# Reviewing a minibinder against FliW

The starting design is an 80-residue minibinder that rests its third and fourth helices against the flagellar assembly factor FliW from a Vulcanimicrobiota bacterium.

Target sequence: MNEVSVQSMPESTTIEFPRFGSSTFSPTDIFAFDWGLPGFPALHRWVALTLDTQPNFVWLQSLDDLNVAIPTADPYALFDDYAPRIPAYAVASLAIADPTDFATLCVVIVSANAEEMSMNLFAPILLNLKTRRGRQVPLDGSSYSVRTPMPRKASAGESVAPQGG

Starting binder: PGFKSKENIDYAKTFLKYPQLRGFAEELLRILNSKLNNDETHEEVYKLMLRFKKKFRDSKDPAVLKFLKFLIFLPEFGSN

Modelled complex:
């Protein structure tokens, strides 16, 4: 697999992704996940991609392994009563300096039956949109589920826009 | 510190200039200037967010989206 060196990239770069075709982005678009993501501890560099045919999903695409991409969505857009309490260590580790410079995404779990898609509300992914750092944060002690059934509209791809970077 | 910081109160005031947001911004300021403790404030901000989302469902107005983002930020960071 041809790995892209994003630290040396100039102002913008076009990459051919196996799943998404050609996409152009700049070094400031890249999120650093110092601990990777569960299942992918060595994959540290990710970009957020949106497809015109799937406007409700944000795909986190690895730049360290071009074959890896994870679908996510905005839990606040899909669940009216989502009210997580984010632990202070996670807030501090993301170095959020401006209260509006963050995004919250949750992994979408795809099923062979599209009506059975679910979402991991237990471990949201927090992004610092200014420093471009990201971290998945388990909400230990909460009642949120790793497999929360998605509303039917969101599974059908209706317009529920994620908050992206 | 936390919810009722000068920074958060000042930021909330910037939304008073938008007529469509003024009522919600005034309610948020009442919550932030109240004697509620952190748990009560967290609950009241999430209740306000629910009403806000119902009124502005599917809005693409940048000011509305920015205010919603602030309503999410407050309880995520104000819970300690």
């Amino acid at each position: 697999m041809n790995e892209v060196s994003v630290q040396s990239m100039p102002e913008s770069t076009t990459i051919e992704f196996p799943r998404f075709g050609s996409s152009t982005f700049s070094p400031t678009d890249i999120f650093a996940f110092d601990w990777g993501l569960p299942g992918f501890p060595a994959l540290h560099r990710w970009v957020a991609l949106t497809l015109d045919t799937q406007p409700n999903f944000v795909w986190l695409q690895s730049l360290d392994d071009l074959n890896v991409a994870i679908p996510t969505a905005d839990p606040y857009a899909l669940f009216d009563d989502y009210a997580p309490r984010i632990p202070a260590y996670a807030v501090a580790s993301l170095a959020i300096a401006d209260p509006t410079d963050f995004a919250t995404l949750c992994v979408v779990i795809v099923s062979a039956n599209a009506e059975e898609m679910s979402m991991n509300l237990f471990a949201p992914i927090l992004l610092n949109l200014k420093t471009r750092r990201g971290r998945q944060v388990p909400l230990d002690g909460s009642s949120y589920s790793v497999r929360t059934p998605m509303p039917r509209k969101a599974s059908a791809g209706e317009s529920v826009a994620p908050q992206g970077g | 510190p936390g919810f009722k910081s000068k920074e958060n109160i000042d930021y909330a005031k910037t939304f008073l200039k938008y007529p469509q947001l003024r009522g919600f911004a005034e309610e948020l300021l009442r919550i932030l200037n109240s004697k509620l403790n952190n748990d009560e404030t967290h609950e009241e901000v999430y209740k306000l967010m629910l009403r806000f989302k119902k009124k502005f469902r599917d809005s693409k107005d940048p000011a509305v989206l920015k205010f919603l983002k602030f309503l999410i930020f407050l309880p995520e960071f104000g819970s300690n």

On helix 3, binder Asp39 and His42 meet target Arg85, while binder Tyr46, Met49, Leu50 and Lys53 follow the target's surface from Tyr76 to Pro84. On helix 4, binder Lys69, Ile72, Phe73 and Phe77 gather around target Phe102, and binder Glu76 hydrogen-bonds to target Tyr76 and Thr104.

All structures and effects here are computed, and none is confirmed by experiment. Each candidate is built from and compared with the incumbent, the best design so far.

## F73G

F73G likely disfavors complex formation, and by a large margin. Binder Phe73, on helix 4, lies against target Pro99 and Phe102; with glycine, no reliable pose emerges. Glycine removes that nonpolar surface and tends to loosen helices, and either could explain the loss.

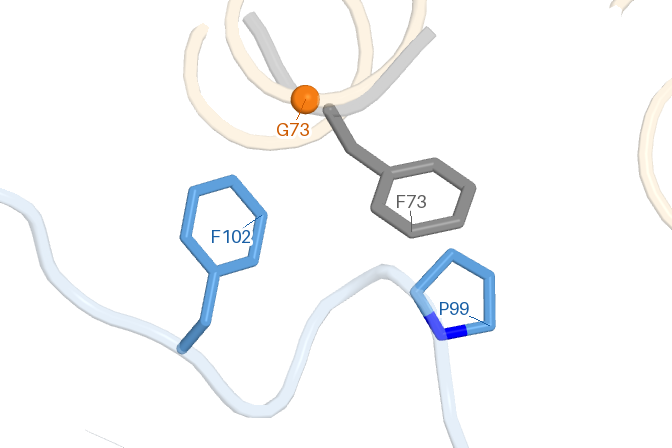
F73G, overlaid on the earlier design's pose near target Pro99 and Phe102, with the old side chain gray, the new one orange and target residues blue. Each close-up shows one of several predicted models, with close polar atoms joined by dashes; the text counts only contacts that most of the models share.

## F73M and N80A

With F73M and N80A, the candidate is probably a far worse binder. Its placement is uncertain, so no new contacts can be read. Flexible methionine may be a poor stand-in for the flat ring against target Pro99 and Phe102. Binder Asn80, at the chain's end, only grazes target Ala88 in the incumbent, but its share of the loss cannot be separated.

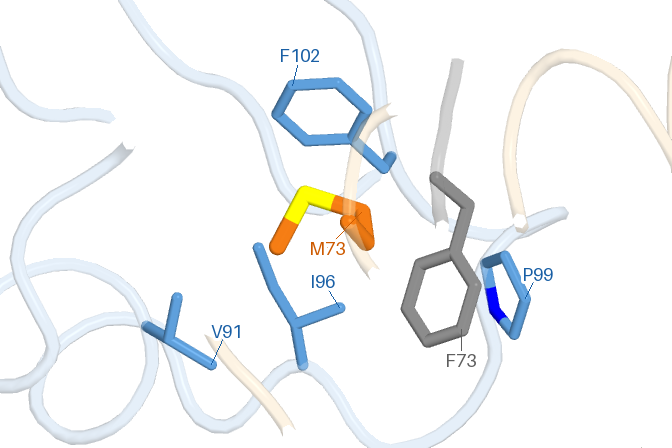
F73M with target Val91, Ile96, Pro99 and Phe102.

## I72L

Here I72L sharply lowers predicted binding. Binder Ile72, on helix 4, sits against the rings of target Tyr76 and Phe102, and the leucine candidate finds no dependable pose. The two side chains match in size and differ in where they branch, which suggests that shape matters at this spot.

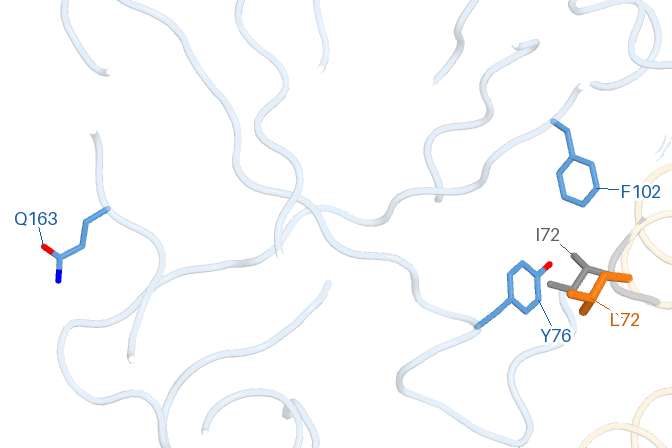
I72L with target Tyr76, Phe102 and Gln163.

## D39G

D39G is expected to weigh heavily against complex formation. Binder Asp39, on helix 3, forms a salt bridge with target Arg85. Glycine cannot pair with that charge, and the modelled arrangement becomes uncertain. The bridge may hold this end of the helix in place, although glycine could also weaken the helix itself.

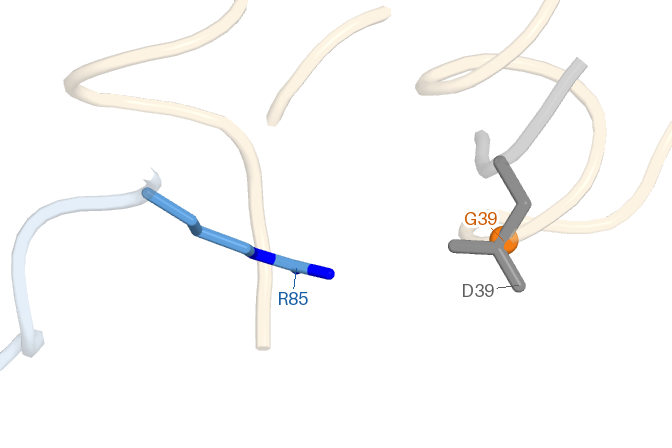
D39G with target Arg85.

## M49Y and S79D

M49Y with S79D probably makes a better binder, and this candidate becomes the incumbent. On binder helix 3, Met49 rests on target Tyr76, whereas Tyr49 only brushes target Tyr76 and Asp80. In the binder's tail, Ser79 has no lasting partner, but Asp79 forms a salt bridge with target Arg85.

Binder His42 loses its hydrogen bond to that arginine. Binder Tyr46 gains one to the backbone of target Asp80, and binder Glu76 adds packing against target Pro84 and a backbone-to-backbone bond with target Ile86. The new charge pair is a plausible cause, but neither substitution is tested alone.

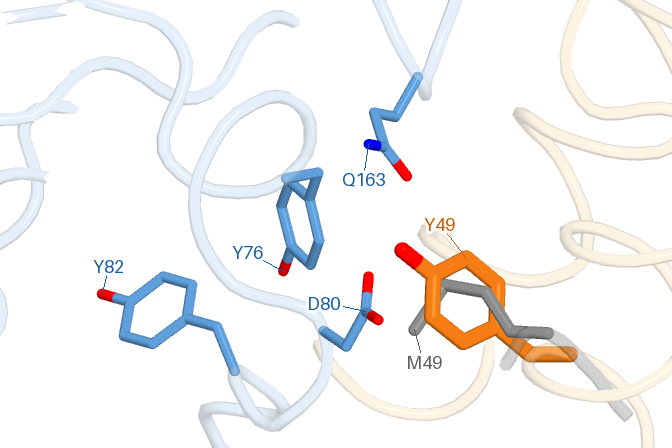
M49Y with target Tyr76, Asp80, Tyr82 and Gln163.

## H42F

Here H42F greatly reduces expected binding. Binder His42, on helix 3, hydrogen-bonds to the backbone of target Ala83 and leans on Ala83 and Arg85. Phenylalanine offers a larger ring with no polar atoms, perhaps a poor match for this loop, and no trustworthy pose results.

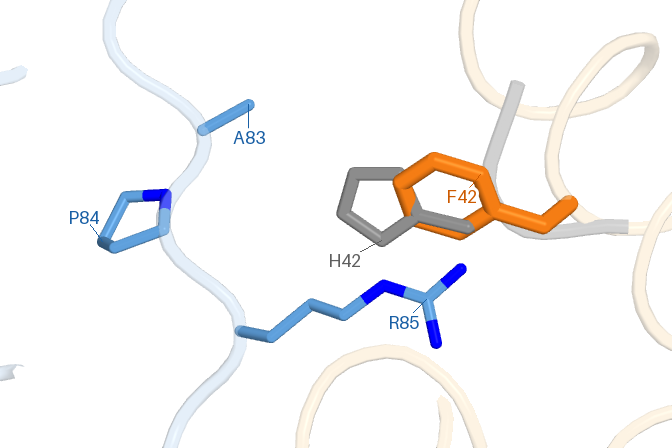
H42F with target Ala83, Pro84 and Arg85.

## L50K

L50K likely favors complex formation and joins the incumbent. Binder Leu50, on helix 3, puts a hydrocarbon side chain against acidic target Asp80. Lysine instead makes a salt bridge with target Asp81, and a positive charge plausibly suits this acidic loop better. Binder Tyr46 also gains a hydrogen bond to target Asp81, and binder Pro1 settles against target Ala97.

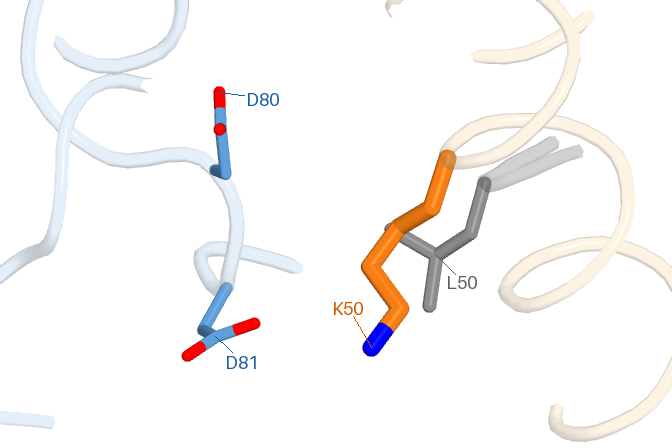
L50K with target Asp80 and Asp81.

## D39N and F77Y

The candidate carrying D39N and F77Y is probably a much poorer binder. Binder Asn39 keeps a hydrogen bond to target Arg85 but gives up the salt bridge. Binder Phe77, on helix 4, by now touches target Ile86, Val91, Ile96, Phe102 and Leu126; Tyr77 loses Ile86 and Leu126.

Binder Lys66 picks up target Thr100, while binder Pro1 and Phe73 leave target Ala97 and binder His42 loses its bond to target Ala83. The missing charge, a hydroxyl in a nonpolar pocket, or both could be responsible.

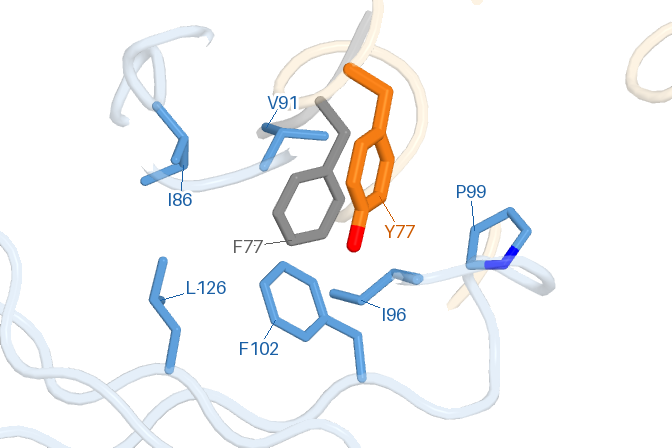
F77Y with target Ile86, Val91, Ile96, Pro99, Phe102 and Leu126.

## Y11V and E76K

Here Y11V and E76K cut predicted binding steeply, leaving no well-defined pose. Binder Tyr11 reaches from helix 1 to target Pro99, a reach valine may lack. Binder Glu76 hydrogen-bonds to target Tyr76 and Thr104 and nestles against Pro84 and Ile86. Lysine's side chain cannot accept those bonds, making E76K the stronger suspect, though the pairing prevents a firm assignment.

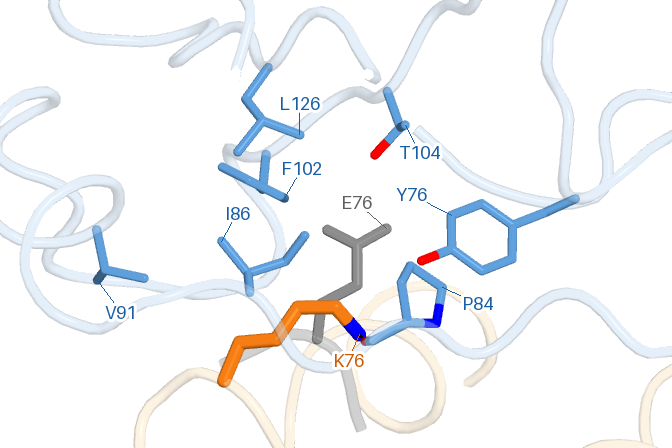
E76K with target Tyr76, Pro84, Ile86, Val91, Phe102, Thr104 and Leu126.

## Y46I

Y46I likely leaves complex formation about unchanged, so the incumbent stays. Binder Tyr46, on helix 3, hydrogen-bonds to target Asp81 and covers Asp81 and Ala83. Isoleucine keeps only Ala83, while binder Lys50 adds packing against target Asp81, perhaps compensating. Binder Pro1 leaves target Ala97 and binder His42 loses its bond to target Ala83, with no clear net cost.

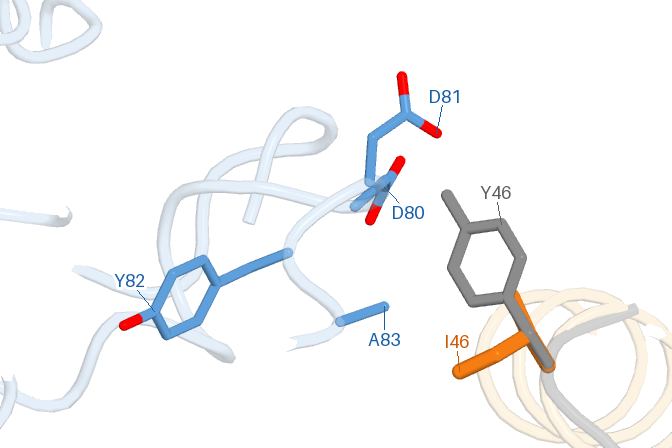
Y46I with target Asp80, Asp81, Tyr82 and Ala83.

## H42F alongside Lys50

Repeated with binder Lys50 in place, H42F is probably a worse binder than the incumbent. This time a pose is available: binder Phe42 still touches target Ala83 and Arg85 but lacks histidine's backbone hydrogen bond. Farther away, binder Phe73 loses target Ala97 and Asp98, Pro1 loses Ala97, and binder Lys66 gains target Thr100. Both H42F candidates are consistent with a preference for a smaller, polar ring.

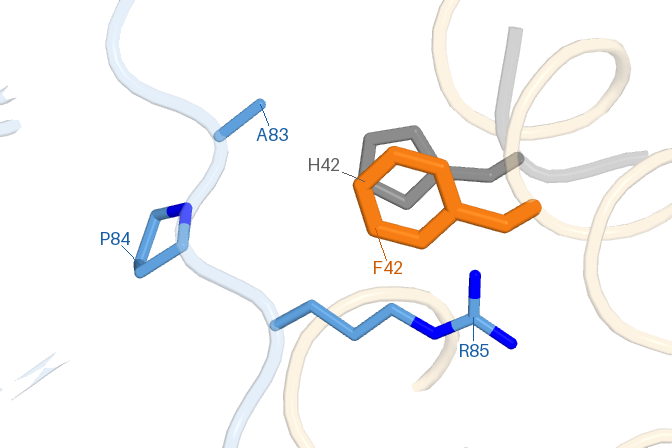
H42F beside target Ala83, Pro84 and Arg85.

## Y46K

Here Y46K keeps predicted binding roughly steady and is not carried forward. Like tyrosine, binder Lys46 lies along target Asp81 and Ala83, and it hydrogen-bonds to the backbone of Asp81 without forming a salt bridge. Binder Pro1 again leaves target Ala97. Together with Y46I, this suggests that position 46 can cover Ala83 with quite different side chains.

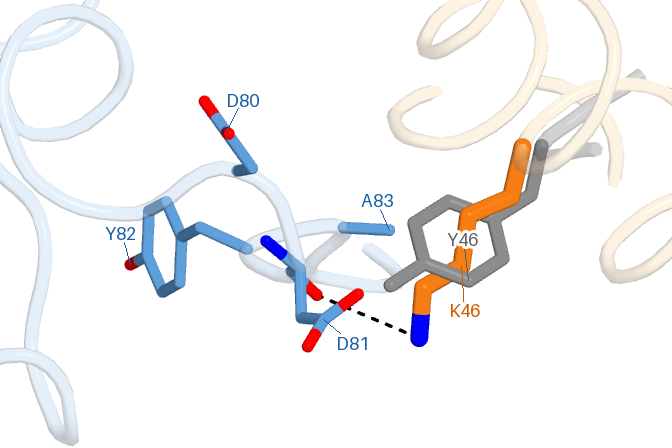
Y46K with target Asp80, Asp81, Tyr82 and Ala83.

## F77K

F77K is predicted to disfavor complex formation strongly. Binder Phe77 fills the nonpolar pocket running from target Ile86 to Leu126, but Lys77 finds no stable partner, presumably because burying a charge there is costly. The binder shifts: its Phe3 meets target Arg85 and its Tyr11 bonds to target Asp98, while its Pro1, His42 and Tyr46 lose interactions with target Ala97, Ala83 and Asp81, respectively.

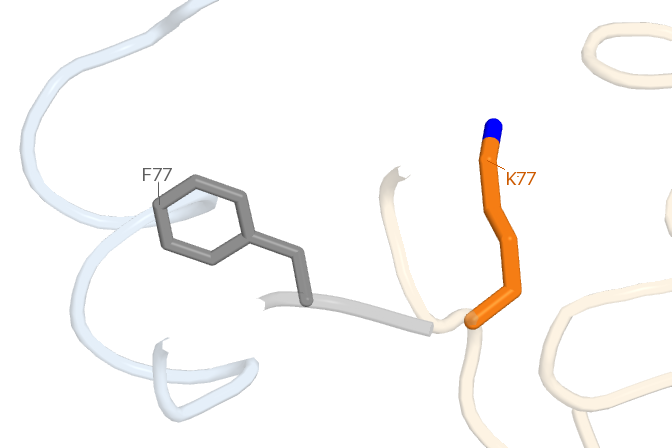
F77K, with the old binder overlaid on the new pose and no target residue near enough to draw.

## P75L

P75L probably yields a better binder and enters the incumbent. Binder Pro75, on helix 4, only skims target Pro84 and Arg85, and leucine adds just a light touch on Ala83. Binder His42 loses its bond to target Ala83, and binder Glu76 its packing against target Pro84.

The contacts do not explain the gain. Replacing proline restores a backbone hydrogen-bond donor, which may steady the helix carrying binder Phe73, Glu76 and Phe77.

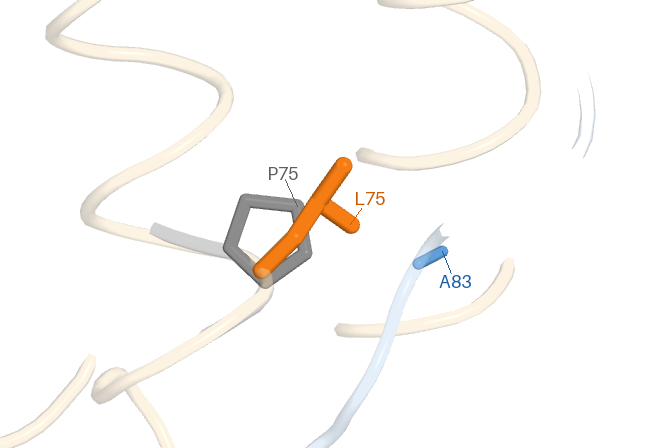
P75L with target Ala83.

## R57Y and F73L

Here R57Y and F73L lower the expected binding. Binder Arg57, in the loop after helix 3, pairs with target Asp80, while Tyr57 makes no lasting contact. Binder Leu73 keeps target Pro99 and Phe102 but loses Ala97 and Asp98, which phenylalanine reaches. Binder Glu76 gains packing on target Tyr76, and binder Pro1 leaves target Ala97. Either the lost salt bridge or the reduced coverage could account for the decline.

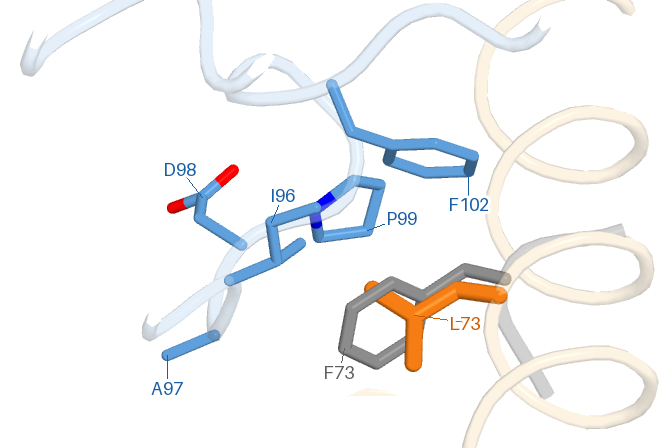
F73L with target Ile96, Ala97, Asp98, Pro99 and Phe102.

## K53R

K53R likely has little effect on complex formation, and the incumbent stands. Binder Lys53, on helix 3, hydrogen-bonds to the backbone of target Tyr76 and forms a salt bridge with target Asp80. Arginine preserves both and adds packing against Asp80, while binder Glu76 regains target Pro84. Either positive side chain appears adequate.

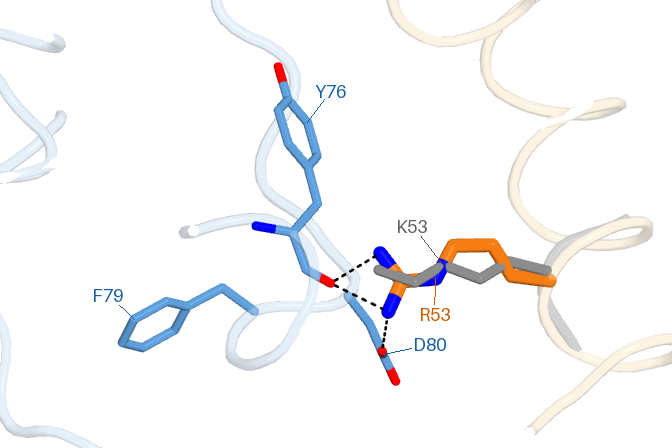
K53R with target Tyr76, Phe79 and Asp80.

## The resulting design

The best design overall carries M49Y, L50K, P75L and S79D. It is predicted to bind far better than the starting design, with a confidently modelled interface.

Final binder: PGFKSKENIDYAKTFLKYPQLRGFAEELLRILNSKLNNDETHEEVYKLYKRFKKKFRDSKDPAVLKFLKFLIFLLEFGDN

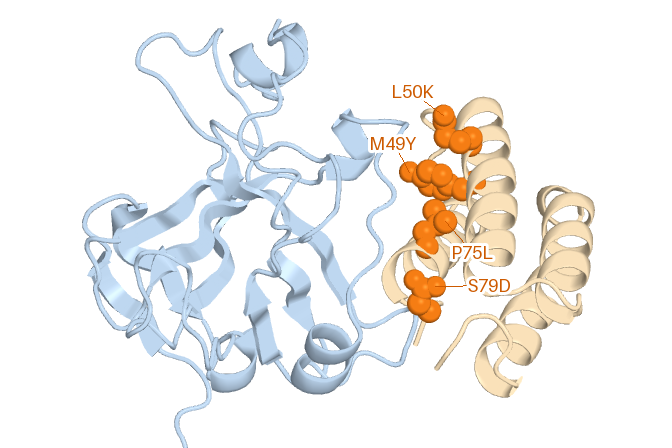
The whole final complex, with the target pale blue, the binder pale orange and side chains that differ from the start as orange spheres.

## What FliW wants from a binder

The predictions favor closely fitted nonpolar side chains around target Phe102: binder Ile72 against target Tyr76, binder Phe73 against target Pro99, and binder Phe77 in the pocket lined by target Ile86, Val91, Ile96 and Leu126. Beside them, they favor keeping binder Glu76 as a hydrogen-bond acceptor for target Tyr76 and Thr104, though it is never changed alone. Leucine is preferred to proline at binder position 75.

Along the target's loop, the predictions favor complementary charge. Binder Lys50, Lys53 or Arg53, and Arg57 face target Asp80 and Asp81, while binder Asp39 and Asp79 pair with target Arg85, with binder His42 alongside. The evidence for binder Arg57 and Asp79 comes only from paired substitutions. Binder position 46 is permissive, accepting tyrosine, isoleucine or lysine.

The binder substitutions most clearly disfavored in the predictions are glycine at 39 or 73, phenylalanine at 42, leucine at 72 and lysine at 77. Replacing binder Phe73 with methionine or leucine, or Phe77 with tyrosine, also calls for caution, although each is seen only with a second change.